The starting design is an antibody Fv that sits on a helical face of a putative bacterial pterin-4-alpha-carbinolamine dehydratase. Nothing here comes from a binding experiment: every structure and outcome is a prediction.

Target sequence: MSDILDKNEIKENLDSLDGWIIKNNLLYKKFSFKTFMNAFSFMNIIADQSEKVDHHPKIINEYSTVEIELFTHSSSSITDKDFSLAKFIDNIYEEIFS

Starting design: VH: QVQLQQSGPGLVKPSGTLSLTCAVSGASISDEATWSWVRQSPGRGLEWIGGIDLDGDIYYSPSLKSRVTMSVDQPKNQFSLHLTSVTAADTAVYYCARGILAMRYWGQGTLVTVSS VL: DIQLTQSPSSLSVSVGDRVTITCRASQAISFKLAWYQQKPGKAPKLLLYAINVLLSGVPSRFSGSGSGTDFTLTISSLQPEDFATYYCQHFGSLRFFGGGTKVEIK

Computed backbone of the complex, before any changes:
Amino acid sequence: MSDILDKNEIKENLDSLDGWIIKNNLLYKKFSFKTFMNAFSFMNIIADQSEKVDHHPKIINEYSTVEIELFTHSSSSITDKDFSLAKFIDNIYEEIFS
Amino acid sequence: QVQLQQSGPGLVKPSGTLSLTCAVSGASISDEATWSWVRQSPGRGLEWIGGIDLDGDIYYSPSLKSRVTMSVDQPKNQFSLHLTSVTAADTAVYYCARGILAMRYWGQGTLVTVSS
Amino acid sequence: DIQLTQSPSSLSVSVGDRVTITCRASQAISFKLAWYQQKPGKAPKLLLYAINVLLSGVPSRFSGSGSGTDFTLTISSLQPEDFATYYCQHFGSLRFFGGGTKVEIK
């Protein structure tokens, strides 16, 4: 169950993130890596967390870049689950890959 | 920059309680991160004691579970280790650590000696 | 519980040697394996994350590989600052270290 966010809550959460935007009504960020294998390791880490929290992003990989789109389909909106996973993704990127 | 500063007594009597504190700066204990205690006996390897996972749940090493507790003091930005009924086998250097998945940042280490 | 067995327990080597350290898990694990370097009197230092991802500032002579139950840390050409003890670690809800591999000067 996700907490549905109002417009101000979405803006506050978005302002607390680094480099995420609302694109086509989705929470979106693009990540770049030194190598294709690093990009794949990043995706594996995200996949493991997504399974753990039962919330799955759209992941688009092209060579050493990964685009992440977050949305909660059951709520037809961006929710706290999307922002929580976005924060985890940022934390992993900063700690390991940046 | 994240820094972990350990404090606590370096000498504990047998059957007493070992108590250590890890003060966090450059990050909040409330951050979505893992927080751990690890020890290392002289001439032995590293042993994970327990930790707080990303969800805030606390897990302990099965071998120490009956004697160990961890706690968080959110106002002071600290987390602590308590190990009861200590013996000479508990003499070790104790470390606190922080990371997202693995242990990226470590405290300076505290030698705790269990002796009468 | 997951047990990690490192081998060898110690190595006697020379500067310039290729060093290989193995870590075997008692059951299959996924990417959740890290490697640490520890020098005497110092806290361990994280070297590799997720089997094969080097942390920033770790020299490129270090590499990791493996899958399932068998994992390897390799130093392609040992340098004087690499004499240390190396530990593998599984990082699930419970965390387990290998027994360590001491790399010493011959």

Residues are numbered sequentially along each chain. H: and L: mark the antibody's heavy and light chains, and unprefixed residues belong to the target.

In CDR-H3, H:Ile100 nestles among Phe88, Asn91, Ile92 and Glu95, with its backbone hydrogen bonded to Glu95. H:Leu101 leans on Ile92 and H:Arg104 on Glu95. From CDR-H2, H:Leu54 touches Phe88 and H:Asp55 pairs with Lys52. In CDR-L1, L:Phe31 covers Ile45 and Asp48, and L:Lys32 forms a salt bridge with Asp48. Framework residue L:Tyr49 meets Glu95 and Ile96, while L:Val53 in CDR-L2 rests on Ile96 and Phe97.

## Design 1: CDR-H1 and CDR-L3

What does H:E32G/L:S93D do to the starting design?

Result: Predicted affinity rises, and this becomes the working design. H:Glu32 only grazes Ser84, Lys87 and Asn91, and glycine just brushes Asn91. Neither serine nor aspartate at L:93 holds a steady contact in these models. Shedding a poorly engaged charge may help, but the contacts give no clear explanation.

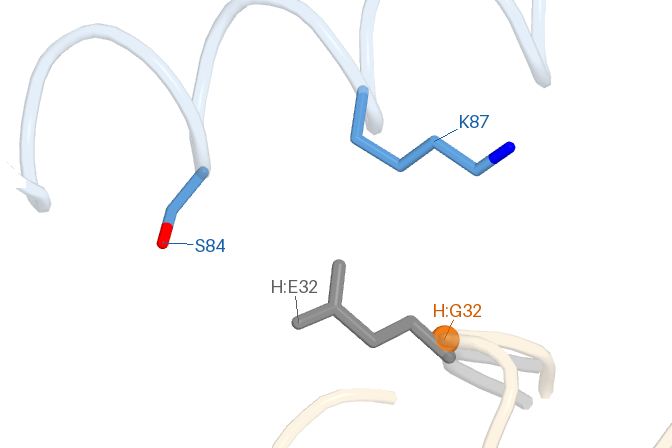
H:E32G beside Ser84 and Lys87, with the old side chain gray, the new one orange and target residues blue. Here and below, any dashes link polar atoms that lie close in one sampled model; the text goes by what most predictions agree on, which may be fewer bonds.

## Design 2: An acid in CDR-H3

How does H:L54V/H:L101E/L:V53I fare?

Result: Predicted affinity falls. H:Val54 still reaches Phe88, and L:Ile53 keeps Phe97 while trading Ile96 for Ser41. H:Glu101 gives up leucine's packing on Ile92 for a salt bridge with Lys52, which brings it close to the like-charged Asp48. That looks a poor exchange, and H:Ile100 also loses its backbone bond to Glu95.

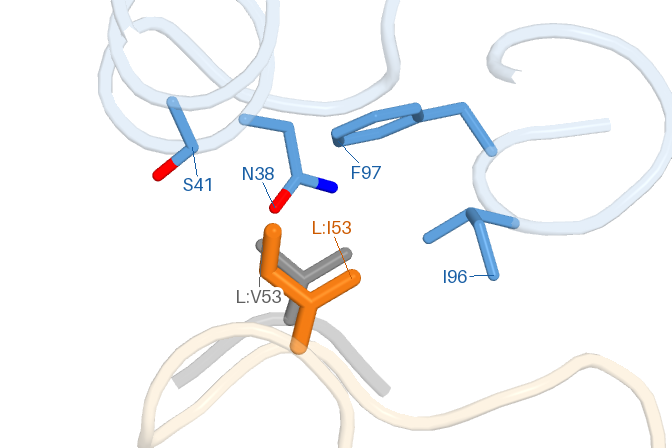
L:V53I with Asn38, Ser41, Ile96 and Phe97.

## Design 3: Edits in three loops

What happens with H:D53Y/H:G99R/L:F31L?

Result: Predicted affinity falls sharply, and the model finds no reliable way to dock the antibody. In the working design, H:Asp53 has no lasting contact, H:Gly99 skims Glu95, and L:Phe31 lies across Asn44, Ile45 and Asp48. The bulky tyrosine or arginine could disturb its loop, but there are no trustworthy new contacts to judge by.

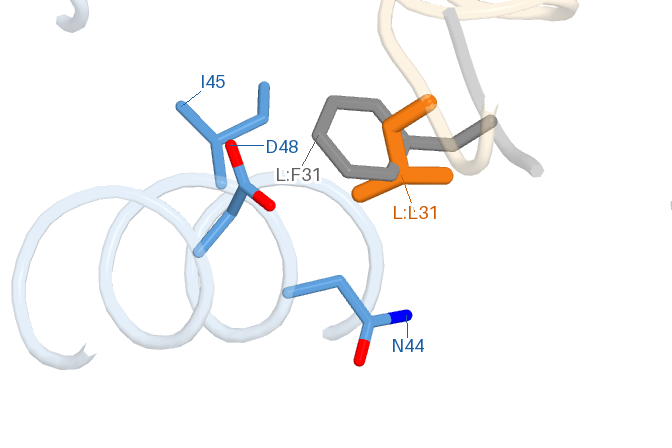
L:F31L near Asn44, Ile45 and Asp48.

## Design 4: Around Glu95

How does CDR-H3 respond to H:G99N/H:R104H/H:Y105F?

Result: There is a large fall in predicted affinity. H:His104 lies against Glu95 as arginine did, though with less positive charge, and H:Phe105 is as marginal as tyrosine. H:Asn99 makes no stable contact. Next door, H:Ile100 loses both its packing and its backbone bond with Glu95, and H:Leu54 leaves Phe88. Replacing the glycine may have shifted the loop.

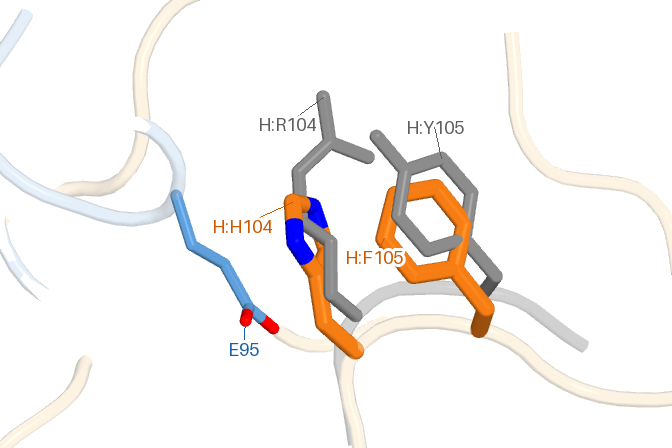
H:R104H/H:Y105F next to Glu95.

## Design 5: Three nonpolar positions

What follows from H:I100F/H:L101A/L:F31E?

Result: Predicted affinity falls steeply, with no dependable docked structure. Together the edits put a large ring where isoleucine fits between Phe88 and Glu95, trim the leucine that covers Ile92, and swap the phenylalanine beside Asp48 for an acid. Any of these could be responsible.

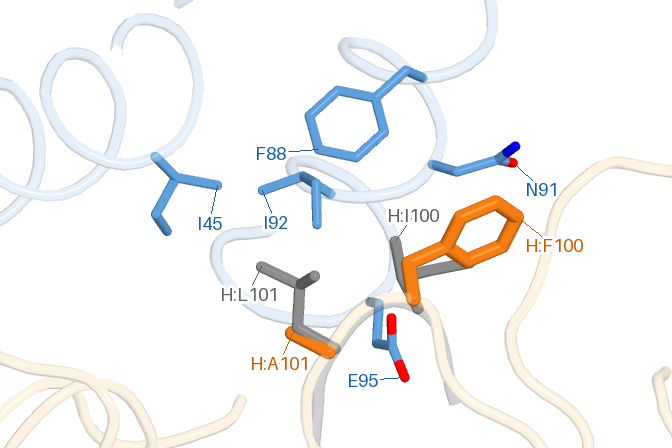
H:I100F/H:L101A with Ile45, Phe88, Asn91, Ile92 and Glu95.

## Design 6: CDR-H3 and CDR-L1

Does H:I100V/L:F31I/L:K32R change the picture?

Result: Predicted affinity rises, making this the new working design. H:Val100 keeps all of isoleucine's partners, including the backbone bond to Glu95. L:Ile31 lets go of Asn44 but holds Ile45 and Asp48. L:Arg32 preserves the salt bridge to Asp48 and now packs against it too.

L:Val53 slips off Ile96, but hydrogen bonds appear from L:Ser30 to Asp48 and from the backbones of H:Asp31 and H:Gly32 to Asn91. The trimmer side chains may let the loops settle closer, though no edit can be credited alone. This model also shows L:Asp93 paired with Lys52, and H:Arg98 with Glu95.

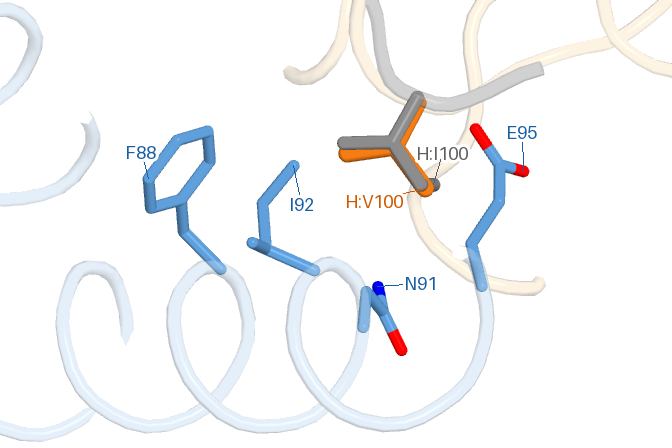
H:I100V among Phe88, Asn91, Ile92 and Glu95.

## Design 7: A pair of glutamines

What is the effect of H:G32Q/H:R104Q?

Result: Predicted affinity falls. H:Gln32 keeps glycine's backbone bond to Asn91, hydrogen bonds to Ser84 and the Phe88 backbone, and presses on Lys87 and Phe88. H:Gln104 still touches Glu95 but is neutral. Meanwhile H:Arg98 loses its salt bridge to Glu95, and H:Asp31 its bond to Asn91. The added contacts apparently cannot offset these losses.

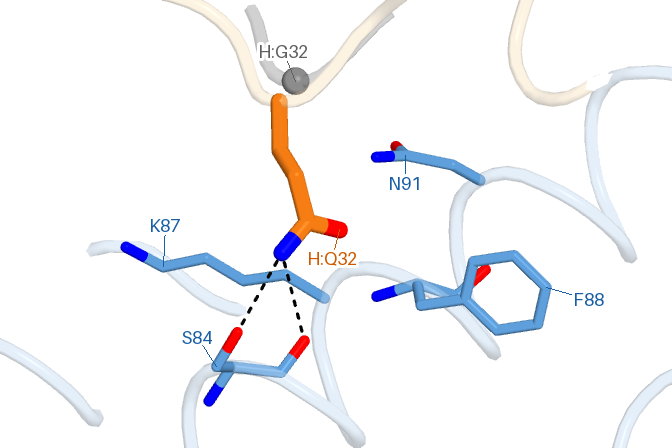
H:G32Q with Ser84, Lys87, Phe88 and Asn91.

## Design 8: Moving charges

Where does H:D31G/L:Y49R/L:D93V lead?

Result: To a sharp fall in predicted affinity. H:Gly31 loses aspartate's backbone bond to Asn91, and L:Val93 cannot replace the salt bridge to Lys52. L:Tyr49 covers Ile92 and Ile96 in the working design, whereas arginine keeps Ile96 and bonds to the Glu95 backbone. Losses spread across the interface probably add up.

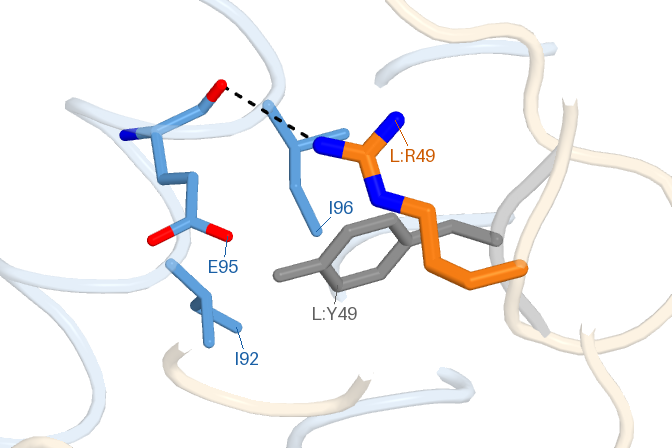
L:Y49R beside Ile92, Glu95 and Ile96.

## Design 9: Both CDR1 loops and CDR-H3

What comes of H:S30G/H:G99Q/L:I31E?

Result: Predicted affinity falls a long way. H:Gly30 gains a backbone bond to Lys87 that serine lacked, but L:Glu31 abandons Ile45 and Asp48, as might be expected of an acid facing a nonpolar residue and another acid. H:Gln99 finds no steady partner, and the backbone bond from H:100 to Glu95 disappears, as in design 4. H:Gly32 and H:Leu54 lose their contacts too.

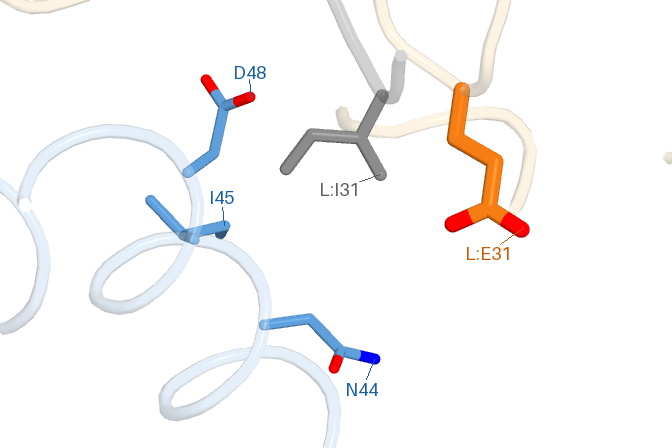
L:I31E facing Asn44, Ile45 and Asp48.

## Design 10: Leucine and arginine

How does H:V100L/L:Y49R compare with the working design?

Result: Predicted affinity falls. Unlike valine, H:Leu100 misses Phe88 and the backbone bond to Glu95, and H:Leu101 comes off Phe88 as well. L:Arg49 again trades Ile92 for the Glu95 backbone. Leucine branches farther from the main chain than valine or isoleucine, which may suit this spot less well.

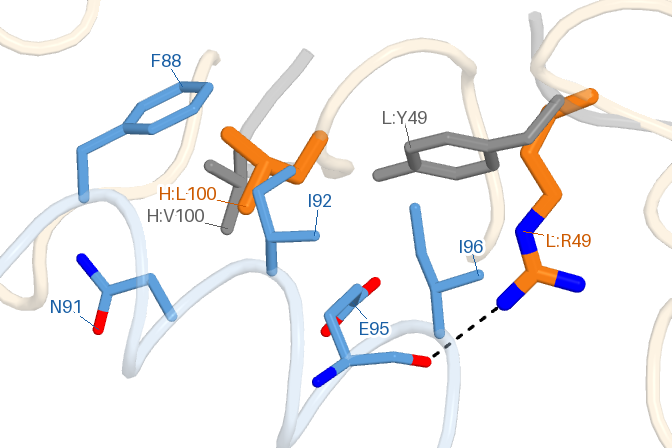
H:V100L/L:Y49R with Phe88, Asn91, Ile92, Glu95 and Ile96.

## Design 11: Light-chain charges

What does L:R32M/L:D93S bring?

Result: A fall in predicted affinity. L:Met32 still lies against Asp48 but cannot pair with its charge, and L:Ser93 has no hold on Lys52. Both salt bridges go while the packing stays, suggesting that charge matching matters here, although their shares cannot be separated.

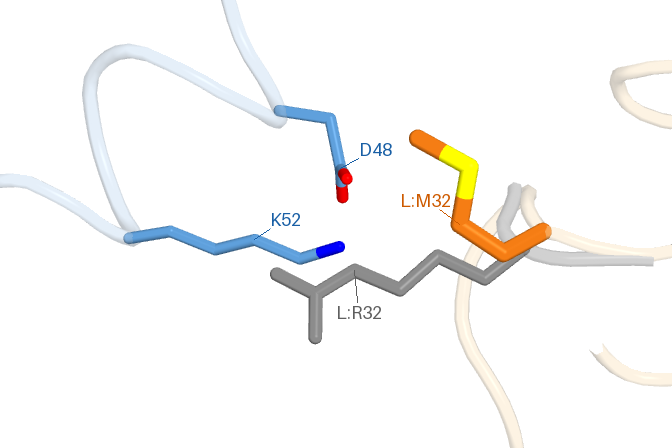
L:R32M near Asp48 and Lys52.

## Design 12: Valine and threonine

What happens under H:L101V/L:V53T?

Result: Predicted affinity falls. Leucine at H:101 spans Phe88 and Ile92, but the shorter valine reaches only Phe88. L:Thr53 retains valine's contact with Phe97 and adds a hydrogen bond to Ser41. Uncovering Ile92 is the more evident cost.

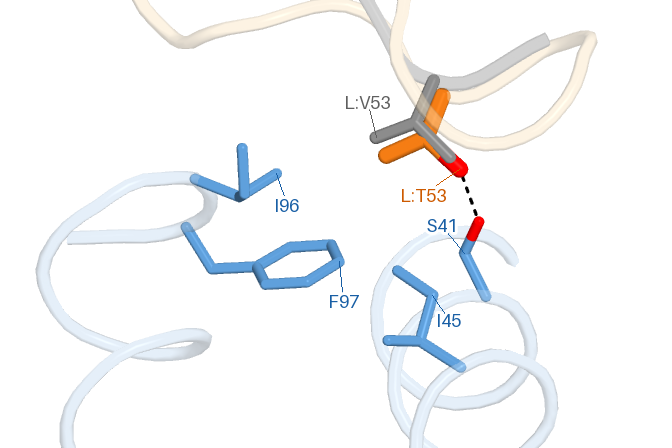
L:V53T with Ser41, Ile45, Ile96 and Phe97.

## Design 13: Two glycine positions

How does the design take H:G32A/H:G99S?

Result: Predicted affinity falls heavily. H:Ala32 keeps the backbone bond to Asn91, though H:Asp31 loses its own. H:Ser99 gives up glycine's light touch on Glu95, and H:Val100 again loses its backbone bond there. That such small additions cost so much suggests tight space, or a backbone shape that favors glycine.

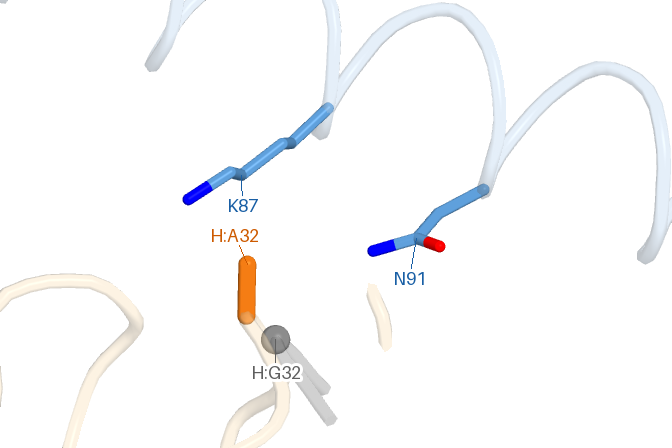
H:G32A beside Lys87 and Asn91.

## Design 14: Neighbors in CDR-H3

What about H:V100I/H:L101V?

Result: Here predicted affinity falls. The restored H:Ile100 makes the same contacts as valine, while H:Val101 again keeps Phe88 and misses Ile92. The repeat of design 12's loss points toward H:101, although this edit is never tested alone.

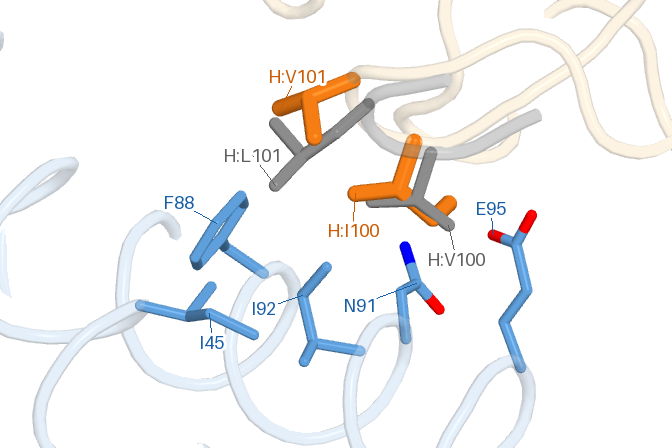
H:V100I/H:L101V with Ile45, Phe88, Asn91, Ile92 and Glu95.

## Design 15: Glycine, proline and leucine

What does H:V100G/L:S30P/L:D93L do?

Result: Predicted affinity holds about level, so the working design stays. H:Gly100 sheds valine's packing but keeps the backbone bond to Glu95. L:Pro30 loses serine's bond to Asp48, L:Leu93 loses the bridge to Lys52, and CDR-H1's bonds to Asn91 and H:Leu101's contact with Ile92 also go. New hydrogen bonds from H:Arg98 to Asn91, H:Arg104 to the Glu95 backbone and H:Tyr105 to Glu94 may compensate, but the contacts do not fully explain the tie.

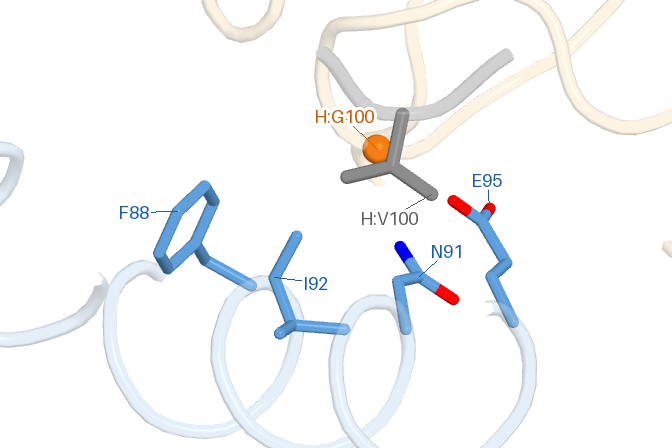
H:V100G with Phe88, Asn91, Ile92 and Glu95.

## What this target wants

Design 6 is the best overall, carrying H:E32G/H:I100V/L:F31I/L:K32R/L:S93D. Its predicted affinity exceeds that of the start, and its modelled interface is moderately confident.

Final design: VH: QVQLQQSGPGLVKPSGTLSLTCAVSGASISDGATWSWVRQSPGRGLEWIGGIDLDGDIYYSPSLKSRVTMSVDQPKNQFSLHLTSVTAADTAVYYCARGVLAMRYWGQGTLVTVSS VL: DIQLTQSPSSLSVSVGDRVTITCRASQAISIRLAWYQQKPGKAPKLLLYAINVLLSGVPSRFSGSGSGTDFTLTISSLQPEDFATYYCQHFGDLRFFGGGTKVEIK

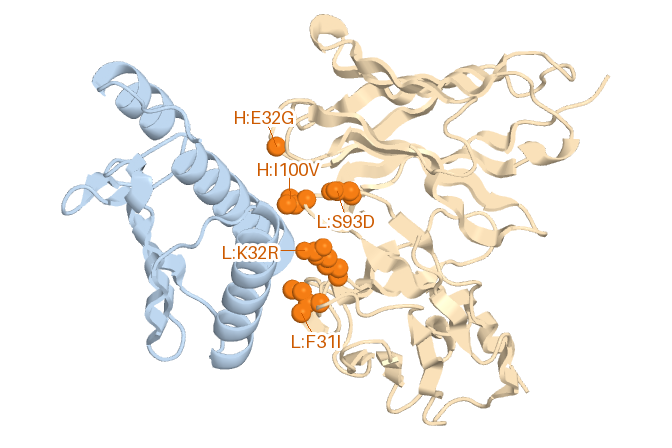
The whole final complex, with the target pale blue, the binder pale orange and side chains that differ from the start as orange spheres.

The predictions favor nonpolar cover for the target's exposed hydrophobic residues. That means valine or isoleucine at H:100 and leucine at H:101 over Phe88 and Ile92, supported by H:Leu54 and L:Tyr49, with L:Ile31 on Ile45 and L:Val53 on Phe97. Around this patch they favor matched charges: L:Arg32 for Asp48, L:Asp93 for Lys52, and H:Arg98 and H:Arg104 near Glu95. Design 15 shows that the side chains at H:100 and L:93 can give way in some combinations.

Backbone contacts appear important too. The models favor glycine at H:32, where CDR-H1 meets Asn91, and especially at H:99, next to the bond from H:100 to Glu95. Every design replacing H:Gly99 has far lower predicted affinity, though each carries other edits.

The predictions argue against acids at L:31 or H:101 near Asp48, leucine or phenylalanine at H:100, shorter side chains at H:101, and arginine at L:49. These lessons all come from combined edits, and in those combinations a new hydrogen bond seldom makes up for lost packing or a lost charge pair.